# Designing a minibinder for an Alteromonadaceae ATPase

Target sequence: MSNFSDVRELLMHNKQLHLRAAVHYKQLAEETGNARAAMLLQTLCKHEAQLVEELKRYMEEAPEKVLNTYIQYDRRENSNDLFNCDFDPVSCSESDVEKLANKVDEYFCQLYEDMARSADVQPVSEMFDNLYDHLVEEKKRLSTDIYSLADI

Starting binder sequence: NNPLEERARERLEELLQSLKEEGKNSDDIDAVIDELFDAYEEVVEEFEEALDDDDEEEEEELSKVIIEMFLEFASGVIRYLRNN

Folding the sequences together gives this model.
Amino acid sequence: MSNFSDVRELLMHNKQLHLRAAVHYKQLAEETGNARAAMLLQTLCKHEAQLVEELKRYMEEAPEKVLNTYIQYDRRENSNDLFNCDFDPVSCSESDVEKLANKVDEYFCQLYEDMARSADVQPVSEMFDNLYDHLVEEKKRLSTDIYSLADI
Amino acid sequence: NNPLEERARERLEELLQSLKEEGKNSDDIDAVIDELFDAYEEVVEEFEEALDDDDEEEEEELSKVIIEMFLEFASGVIRYLRNN
Repeated sequence: MSNFSDVRELLMHNKQLHLRAAVHYKQLAEETGNARAAMLLQTLCKHEAQLVEELKRYMEEAPEKVLNTYIQYDRRENSNDLFNCDFDPVSCSESDVEKLANKVDEYFCQLYEDMARSADVQPVSEMFDNLYDHLVEEKKRLSTDIYSLADI
Repeated sequence: NNPLEERARERLEELLQSLKEEGKNSDDIDAVIDELFDAYEEVVEEFEEALDDDDEEEEEELSKVIIEMFLEFASGVIRYLRNN
């Protein structure tokens, strides 16, 4: 079980979760016999890898005072629960993959919304609002990429 | 071939060799994934320290190369564990 004591620790954990998501999608893309699901999974892998890089840069530019702010966050998560599949990877459908991707996306969006709402320090609250807005923007780009896959 | 990219590859290959010597297998996948992420962070930190702080474009380019290399390497490690 992980308990986080400051903003930096939470964001480092989230960066690792995005990287773990990218690896997970890549593995599923390699396992599935469904070519369309594999293409979607490759797109999701790229999307998560981009989020790793963007969060890394964001943390490098964030004020140290904000990153060192203590937070009350006691949500316990592990990669098995977040990335658990209710489907057989070999025969998964595009819909199965979309449901997994939505679950992963909702985790981060809900977390950032909750942290922005509960933060007692305005610069911290603003940071989580910005992270939330960025996820929404990248989700729009992802949706465009997915539409491109569907329209051959 | 970027010398920093080559050093990153060597670091990751050393990790794979260590996993083989320890006899890691499919039961260990979650723990190995944690080790891979720790190694990734160490590689990134080491190479950012080696780069000129004033060249953000070079840092961004290297970071993209490292994450792509890491994804390929991690996929291979997991595949190895599943087969052993």

All structures and binding outcomes here are computational predictions, not experimental measurements.

## 1. P3E

Does the binder mutation P3E reduce predicted binding to the target?

Result: No, predicted binding holds, and the starting design remains the parent, the best design so far. Position 3 lies in the binder's first helix, where neither proline nor glutamate makes a lasting target contact.

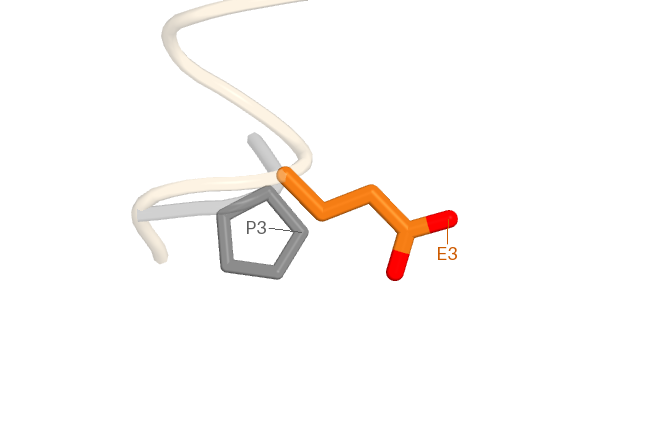
P3E has no target residue near enough to draw; close-ups show old side chains in gray, new ones in orange and target residues in blue. Each close-up shows one of several predicted models, with close polar atoms joined by dashes; the description keeps to bonds found in a majority of the models.

## 2. F37L, K64L, S75E

Are F37L, K64L and S75E expected to increase the binder's affinity?

Result: No; a decrease is expected, so the parent stays. In helix 2, L37 keeps the phenylalanine's contacts with target Q16, L19 and R20. In helix 3, L64 packs against target E53. E75 gains a salt bridge to target K26 but loses serine's hydrogen bonds to Q27 and E30. It also brings negative charge beside E30, a possible cost.

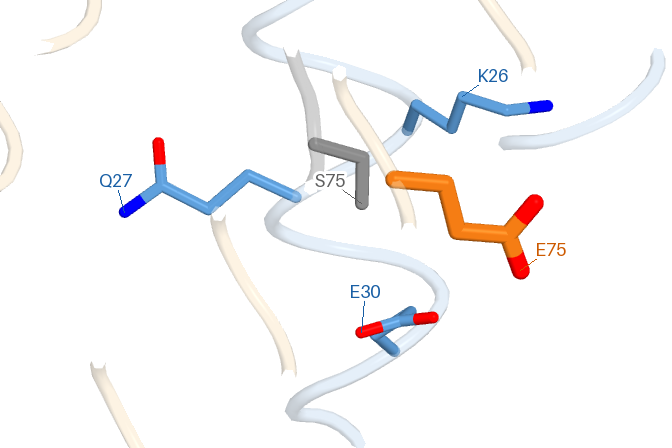
S75E with target K26, Q27 and E30.

## 3. D30Y, L71I, I78E, R79Y

In the model, do D30Y, L71I, I78E and R79Y weaken binding?

Result: Yes, they are predicted to, and none is kept. I71 extends leucine's contacts with target A22 and V23 to L19 and K26, E78 hydrogen-bonds to target H24, and Y30 only grazes the target. However, Y79 gives up arginine's salt bridge to target E30 for packing on E31, and binder S75 stops hydrogen-bonding to target Q27. These losses may outweigh the gains.

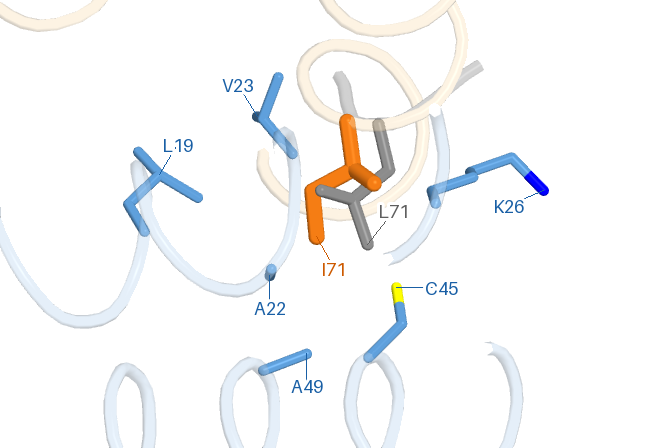
L71I with target L19, A22, V23, K26, C45 and A49.

## 4. D38I, E48R, L71F, R79D

Do D38I, E48R, L71F and R79D tend to improve or spoil predicted binding?

Result: They spoil it badly in the prediction and are discarded. The variant cannot be placed reliably on the target, so explanations rest on the parent. There, E48 pairs with target K56 and R79 with target E30, and reversing both charges could turn attraction into repulsion. Phenylalanine at 71 may also crowd target A22 and V23.

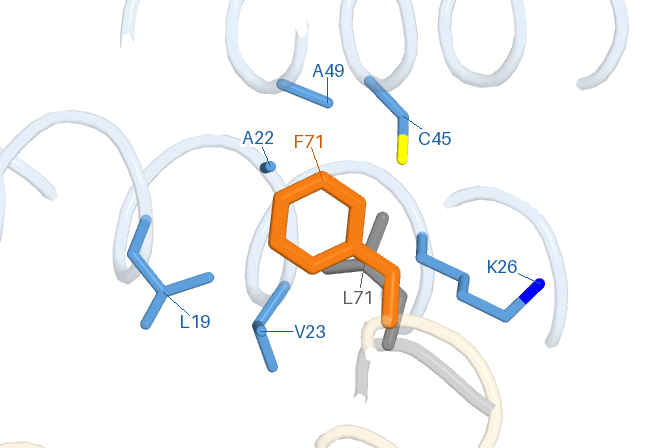
L71F with target L19, A22, V23, K26, C45 and A49.

## 5. E60Q, I67T, E72D, R82K

True or false: E60Q, I67T, E72D and R82K make the design a weaker predicted binder.

Result: False, it is predicted to be stronger and becomes the parent. All four mutations lie in helix 3. T67 trades isoleucine's packing on target L19, A49 and V52 for a hydrogen bond to E53. Q60 rests against target R57 without the former salt bridge. D72 and K82 preserve the salt bridges to target K26 and E31, and binder S63 gains a hydrogen bond to target K56. Polar pairing may suit this charged stretch, though no mutation can be credited alone.

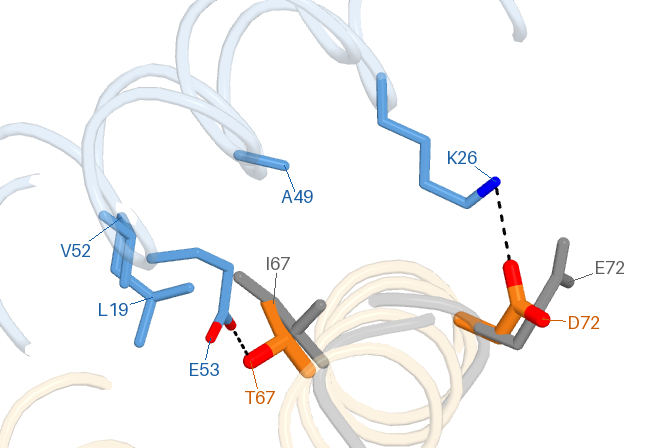
I67T and E72D with target L19, K26, A49, V52 and E53.

## 6. F37Y, S75A, I78Y, N83A

Do F37Y, S75A, I78Y and N83A reduce modelled binding?

Result: Yes, they reduce it in the model, and the parent stands. Y37 gains target Q16 but loses V23, which phenylalanine touches in this parent. A75 still packs on target K26 but lacks serine's hydrogen bonds. Y78 lies against target Q27 as isoleucine does, and position 83 stays off the interface. The contacts do not single out a cause.

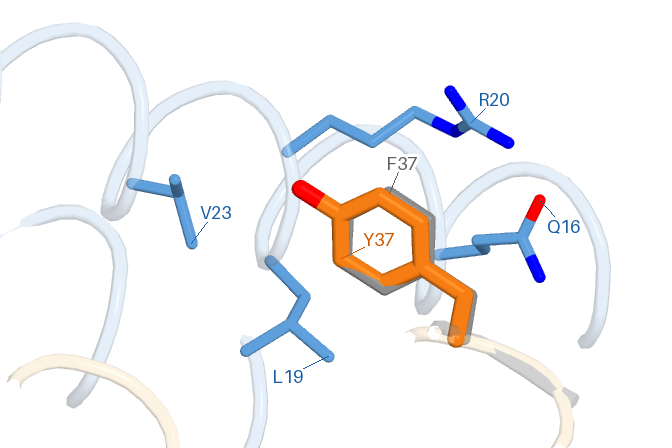
F37Y with target Q16, L19, R20 and V23.

## 7. K82P

Is K82P expected to increase affinity for the target?

Result: No; a large decrease is expected, and lysine stays. K82, near the end of helix 3, forms a salt bridge with target E31, whereas proline makes no stable contact. Proline also lacks the backbone NH that a helix uses for hydrogen bonding, so it may distort this end of the binder.

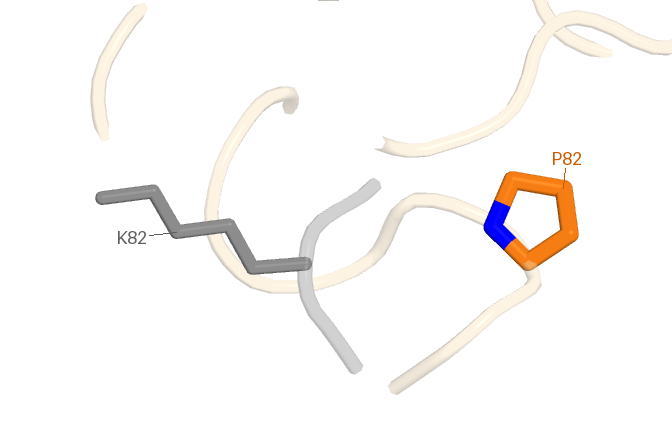
K82P, with the old binder overlaid on the new pose and no target residue near enough to draw.

## 8. L71I

Does L71I on its own weaken computed binding?

Result: No, it is predicted to strengthen it, and the variant becomes the parent. Leucine packs on target A22 and V23, while isoleucine reaches L19 and K26 as well. Branching closer to the backbone probably fits this largely nonpolar patch better. The same mutation appears in variant 3, where its companions apparently mask the benefit.

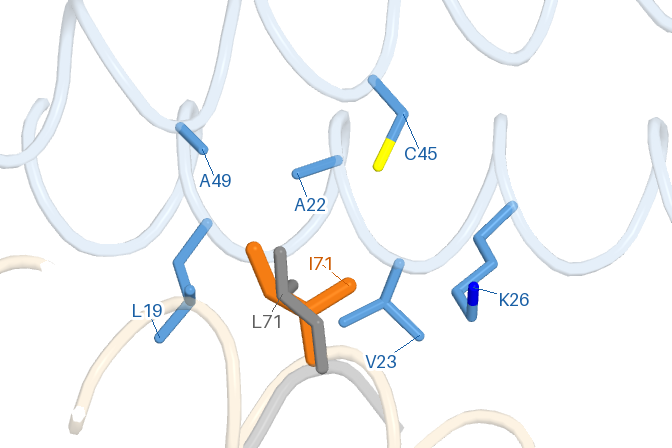
L71I with target L19, A22, V23, K26, C45 and A49.

## 9. P3E, I29L, E49A, S75A

Would P3E, I29L, E49A and S75A tend to improve or spoil binding in the model?

Result: They tend to improve predicted binding, and all four pass into the new parent. Only position 75 contacts the target: alanine keeps the packing on K26 and drops serine's hydrogen bonds to Q27 and E30, which therefore seem dispensable. Binder E59 also no longer sits near the like-charged target E60. Alanine favors helices, so A49 and A75 may steady the binder, but the contacts do not settle the reason.

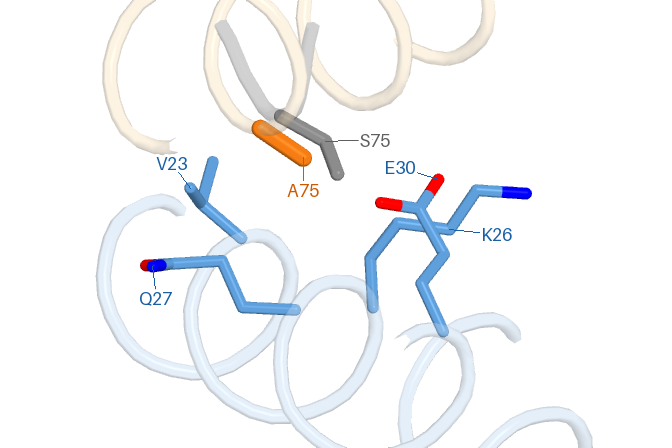
S75A with target V23, K26, Q27 and E30.

## 10. F37M, E48D, T67V, I78R

True or false: F37M, E48D, T67V and I78R weaken predicted binding.

Result: True, it is predicted to weaken, so the parent is unchanged. M37 keeps target L19 and R20 but loses V23. V67 packs on target A49 and E53 but has no hydroxyl for threonine's hydrogen bond. D48 retains the salt bridge to target K56, and R78 adds hydrogen bonds to target H24 and Q27. The losses at 37 and 67 are plausible causes.

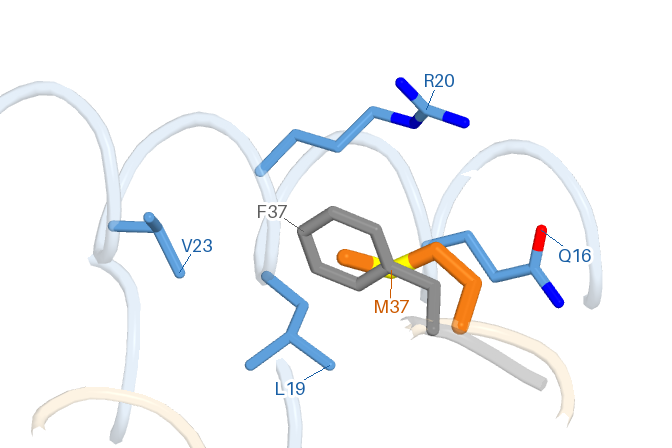
F37M with target Q16, L19, R20 and V23.

## 11. I78Y

Does I78Y alone reduce predicted binding?

Result: Yes, a reduction is predicted, and isoleucine stays. Both side chains pack against target Q27 from late in helix 3, so the contacts do not explain the difference. The larger ring finds no new partner and may simply fit less well. It could also contribute to the decline in variant 6.

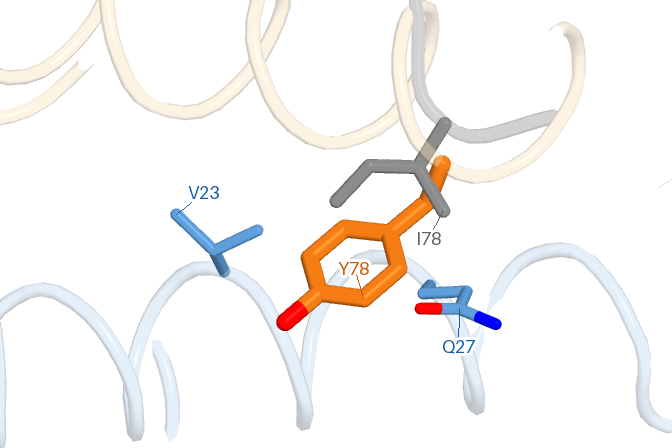
I78Y with target V23 and Q27.

## 12. F37I, D38H, S63Y, F70M

Are F37I, D38H, S63Y and F70M expected to raise affinity?

Result: No; lower affinity is expected, and the parent is retained. I37 picks up target Q16 but loses V23, and M70 only brushes target L19, which F70 packs against. Y63 lies across target V52, E53 and K56, while the hydrogen bonds from binder positions 63 and 67 to E53 disappear. H38 makes no lasting contact. Both nonpolar packing and polar pairing seem to suffer.

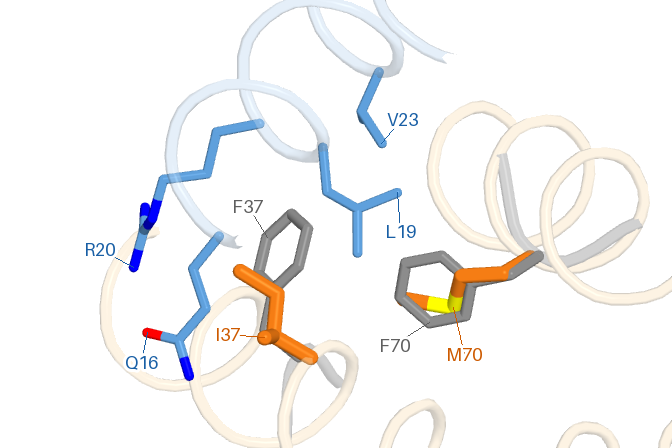
F37I and F70M with target Q16, L19, R20 and V23.

## 13. E41M

In the prediction, does E41M weaken binding?

Result: Yes, it is predicted to, so glutamate is kept. E41 in helix 2 forms a salt bridge with target K15. Methionine packs against target M12 and K15 but cannot balance the lysine's charge. With only one mutation involved, the likely lesson is that charge pairing is worth more here than added nonpolar contact.

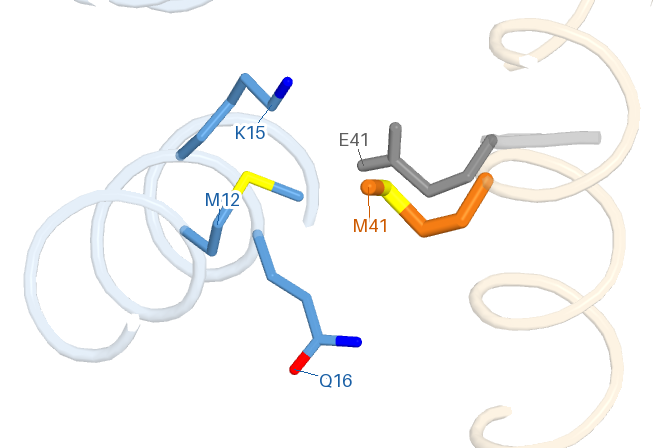
E41M with target M12, K15 and Q16.

## 14. F37L, Q60L, M69A, K82R

Are F37L, Q60L, M69A and K82R likely to improve or spoil modelled binding?

Result: They tend to spoil it in the model and are not carried forward. L37 exchanges target V23 for Q16, L60 loses glutamine's packing on target R57, and binder D34 loses a salt bridge to target R20. Position 69 is off the interface. R82 forms a salt bridge with target E31, which K82 only grazes in this parent, but that apparently does not compensate.

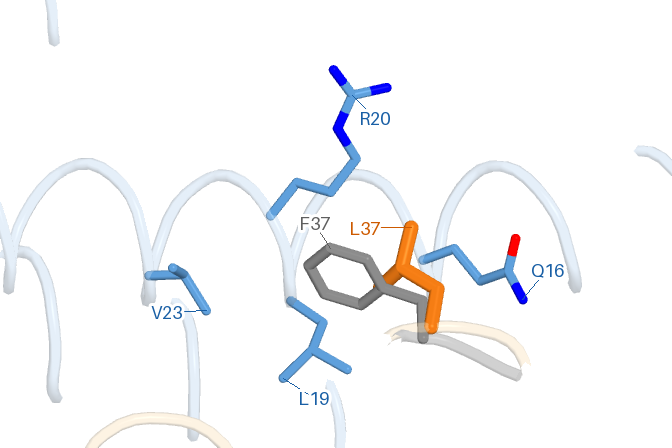
F37L with target Q16, L19, R20 and V23.

## 15. E41I, K64N, I71F, A74K

True or false: E41I, K64N, I71F and A74K give a weaker predicted binder.

Result: True, it is predicted to be far weaker, and the parent stays. No reliable binding position emerges. Judging from the parent, E41I removes the partner of target K15, while F71 and K74 force bulk into the close packing around target V23. K64 has little contact to lose. Variant 4 also combines F71 with an uncertain pose, though neither isolates it.

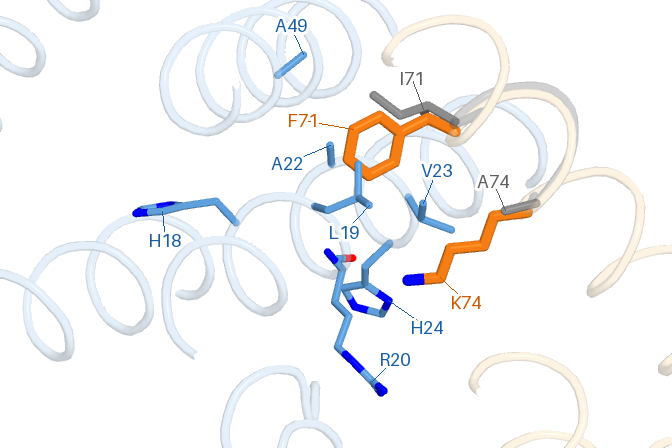
I71F and A74K, overlaid on the earlier design's pose, with target H18, L19, R20, A22, V23, H24 and A49.

## 16. D30N, L36M, V77I

Do D30N, L36M and V77I reduce computed binding?

Result: No, they increase it in the prediction, and this variant becomes the parent. N30 only grazes target N80, as aspartate does, and positions 36 and 77 make no lasting target contact. Elsewhere, binder F70 gains packing on target V23, and binder S63 regains its hydrogen bond to target K56. The effect may be indirect, through adjusted packing between helices 2 and 3.

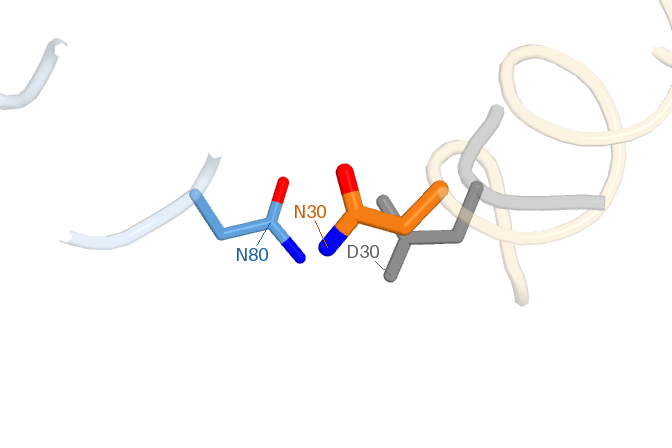
D30N with target N80.

## 17. L4V, R9V, F37L, G76P

Are L4V, R9V, F37L and G76P expected to increase affinity?

Result: No; a large decrease is expected, and the parent is kept. The binder adopts a different pose, in which position 37 loses its contacts with target Q16, L19, R20 and V23. Positions 4 and 9 touch the target in neither pose. Since L37 stays in contact in variants 2 and 14, a likelier cause is P76 disrupting helix 3.

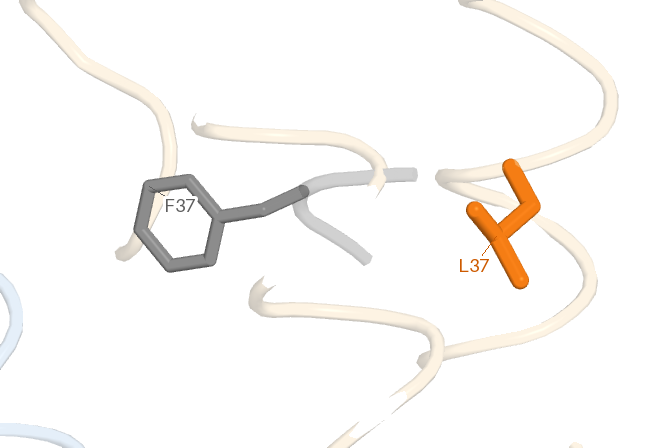
F37L, with the old binder overlaid on the new pose and no target residue near enough to draw.

## The final design

Variant 16 is the best overall, combining the mutations of variants 5, 8, 9 and 16. It is predicted to bind far better than the starting design, with a confidently modelled interface.

Final binder sequence: NNELEERARERLEELLQSLKEEGKNSDDLNAVIDEMFDAYEEVVEEFEAALDDDDEEEEQELSKVITEMFIDFAAGIIRYLKNN

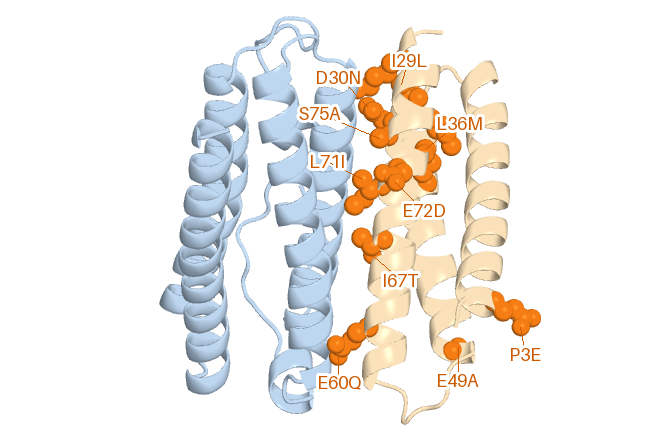
The final complex, with the target pale blue, the binder pale orange and side chains that differ from the start as orange spheres.

## What this target wants from a binder

The predictions favor a nonpolar center on target L19, A22 and V23, covered by binder F37, Y40, F70, I71 and A74. Isoleucine beats leucine at 71, and every variant replacing F37 fares worse, though always alongside other mutations. Beside this center, A75 and I78 lie against target Q27, with isoleucine preferred to tyrosine at 78.

Around it, the predictions favor complementary polar side chains. Binder D34, E41, E48 and D72 pair with target R20, K15, K56 and K26, respectively, with the most direct evidence for the acid at 41. The small hydroxyl-bearing S63 and T67 hydrogen-bond to target E53, Q60 meets target R57, and R79 lies by target E30 and E31.

The predictions argue against proline in helix 3 and against trading the salt bridge at 41 for nonpolar contact. Less certainly, because these changes come in groups, they also disfavor bulky residues at 71 and 74 and reversed charges at 48 and 79.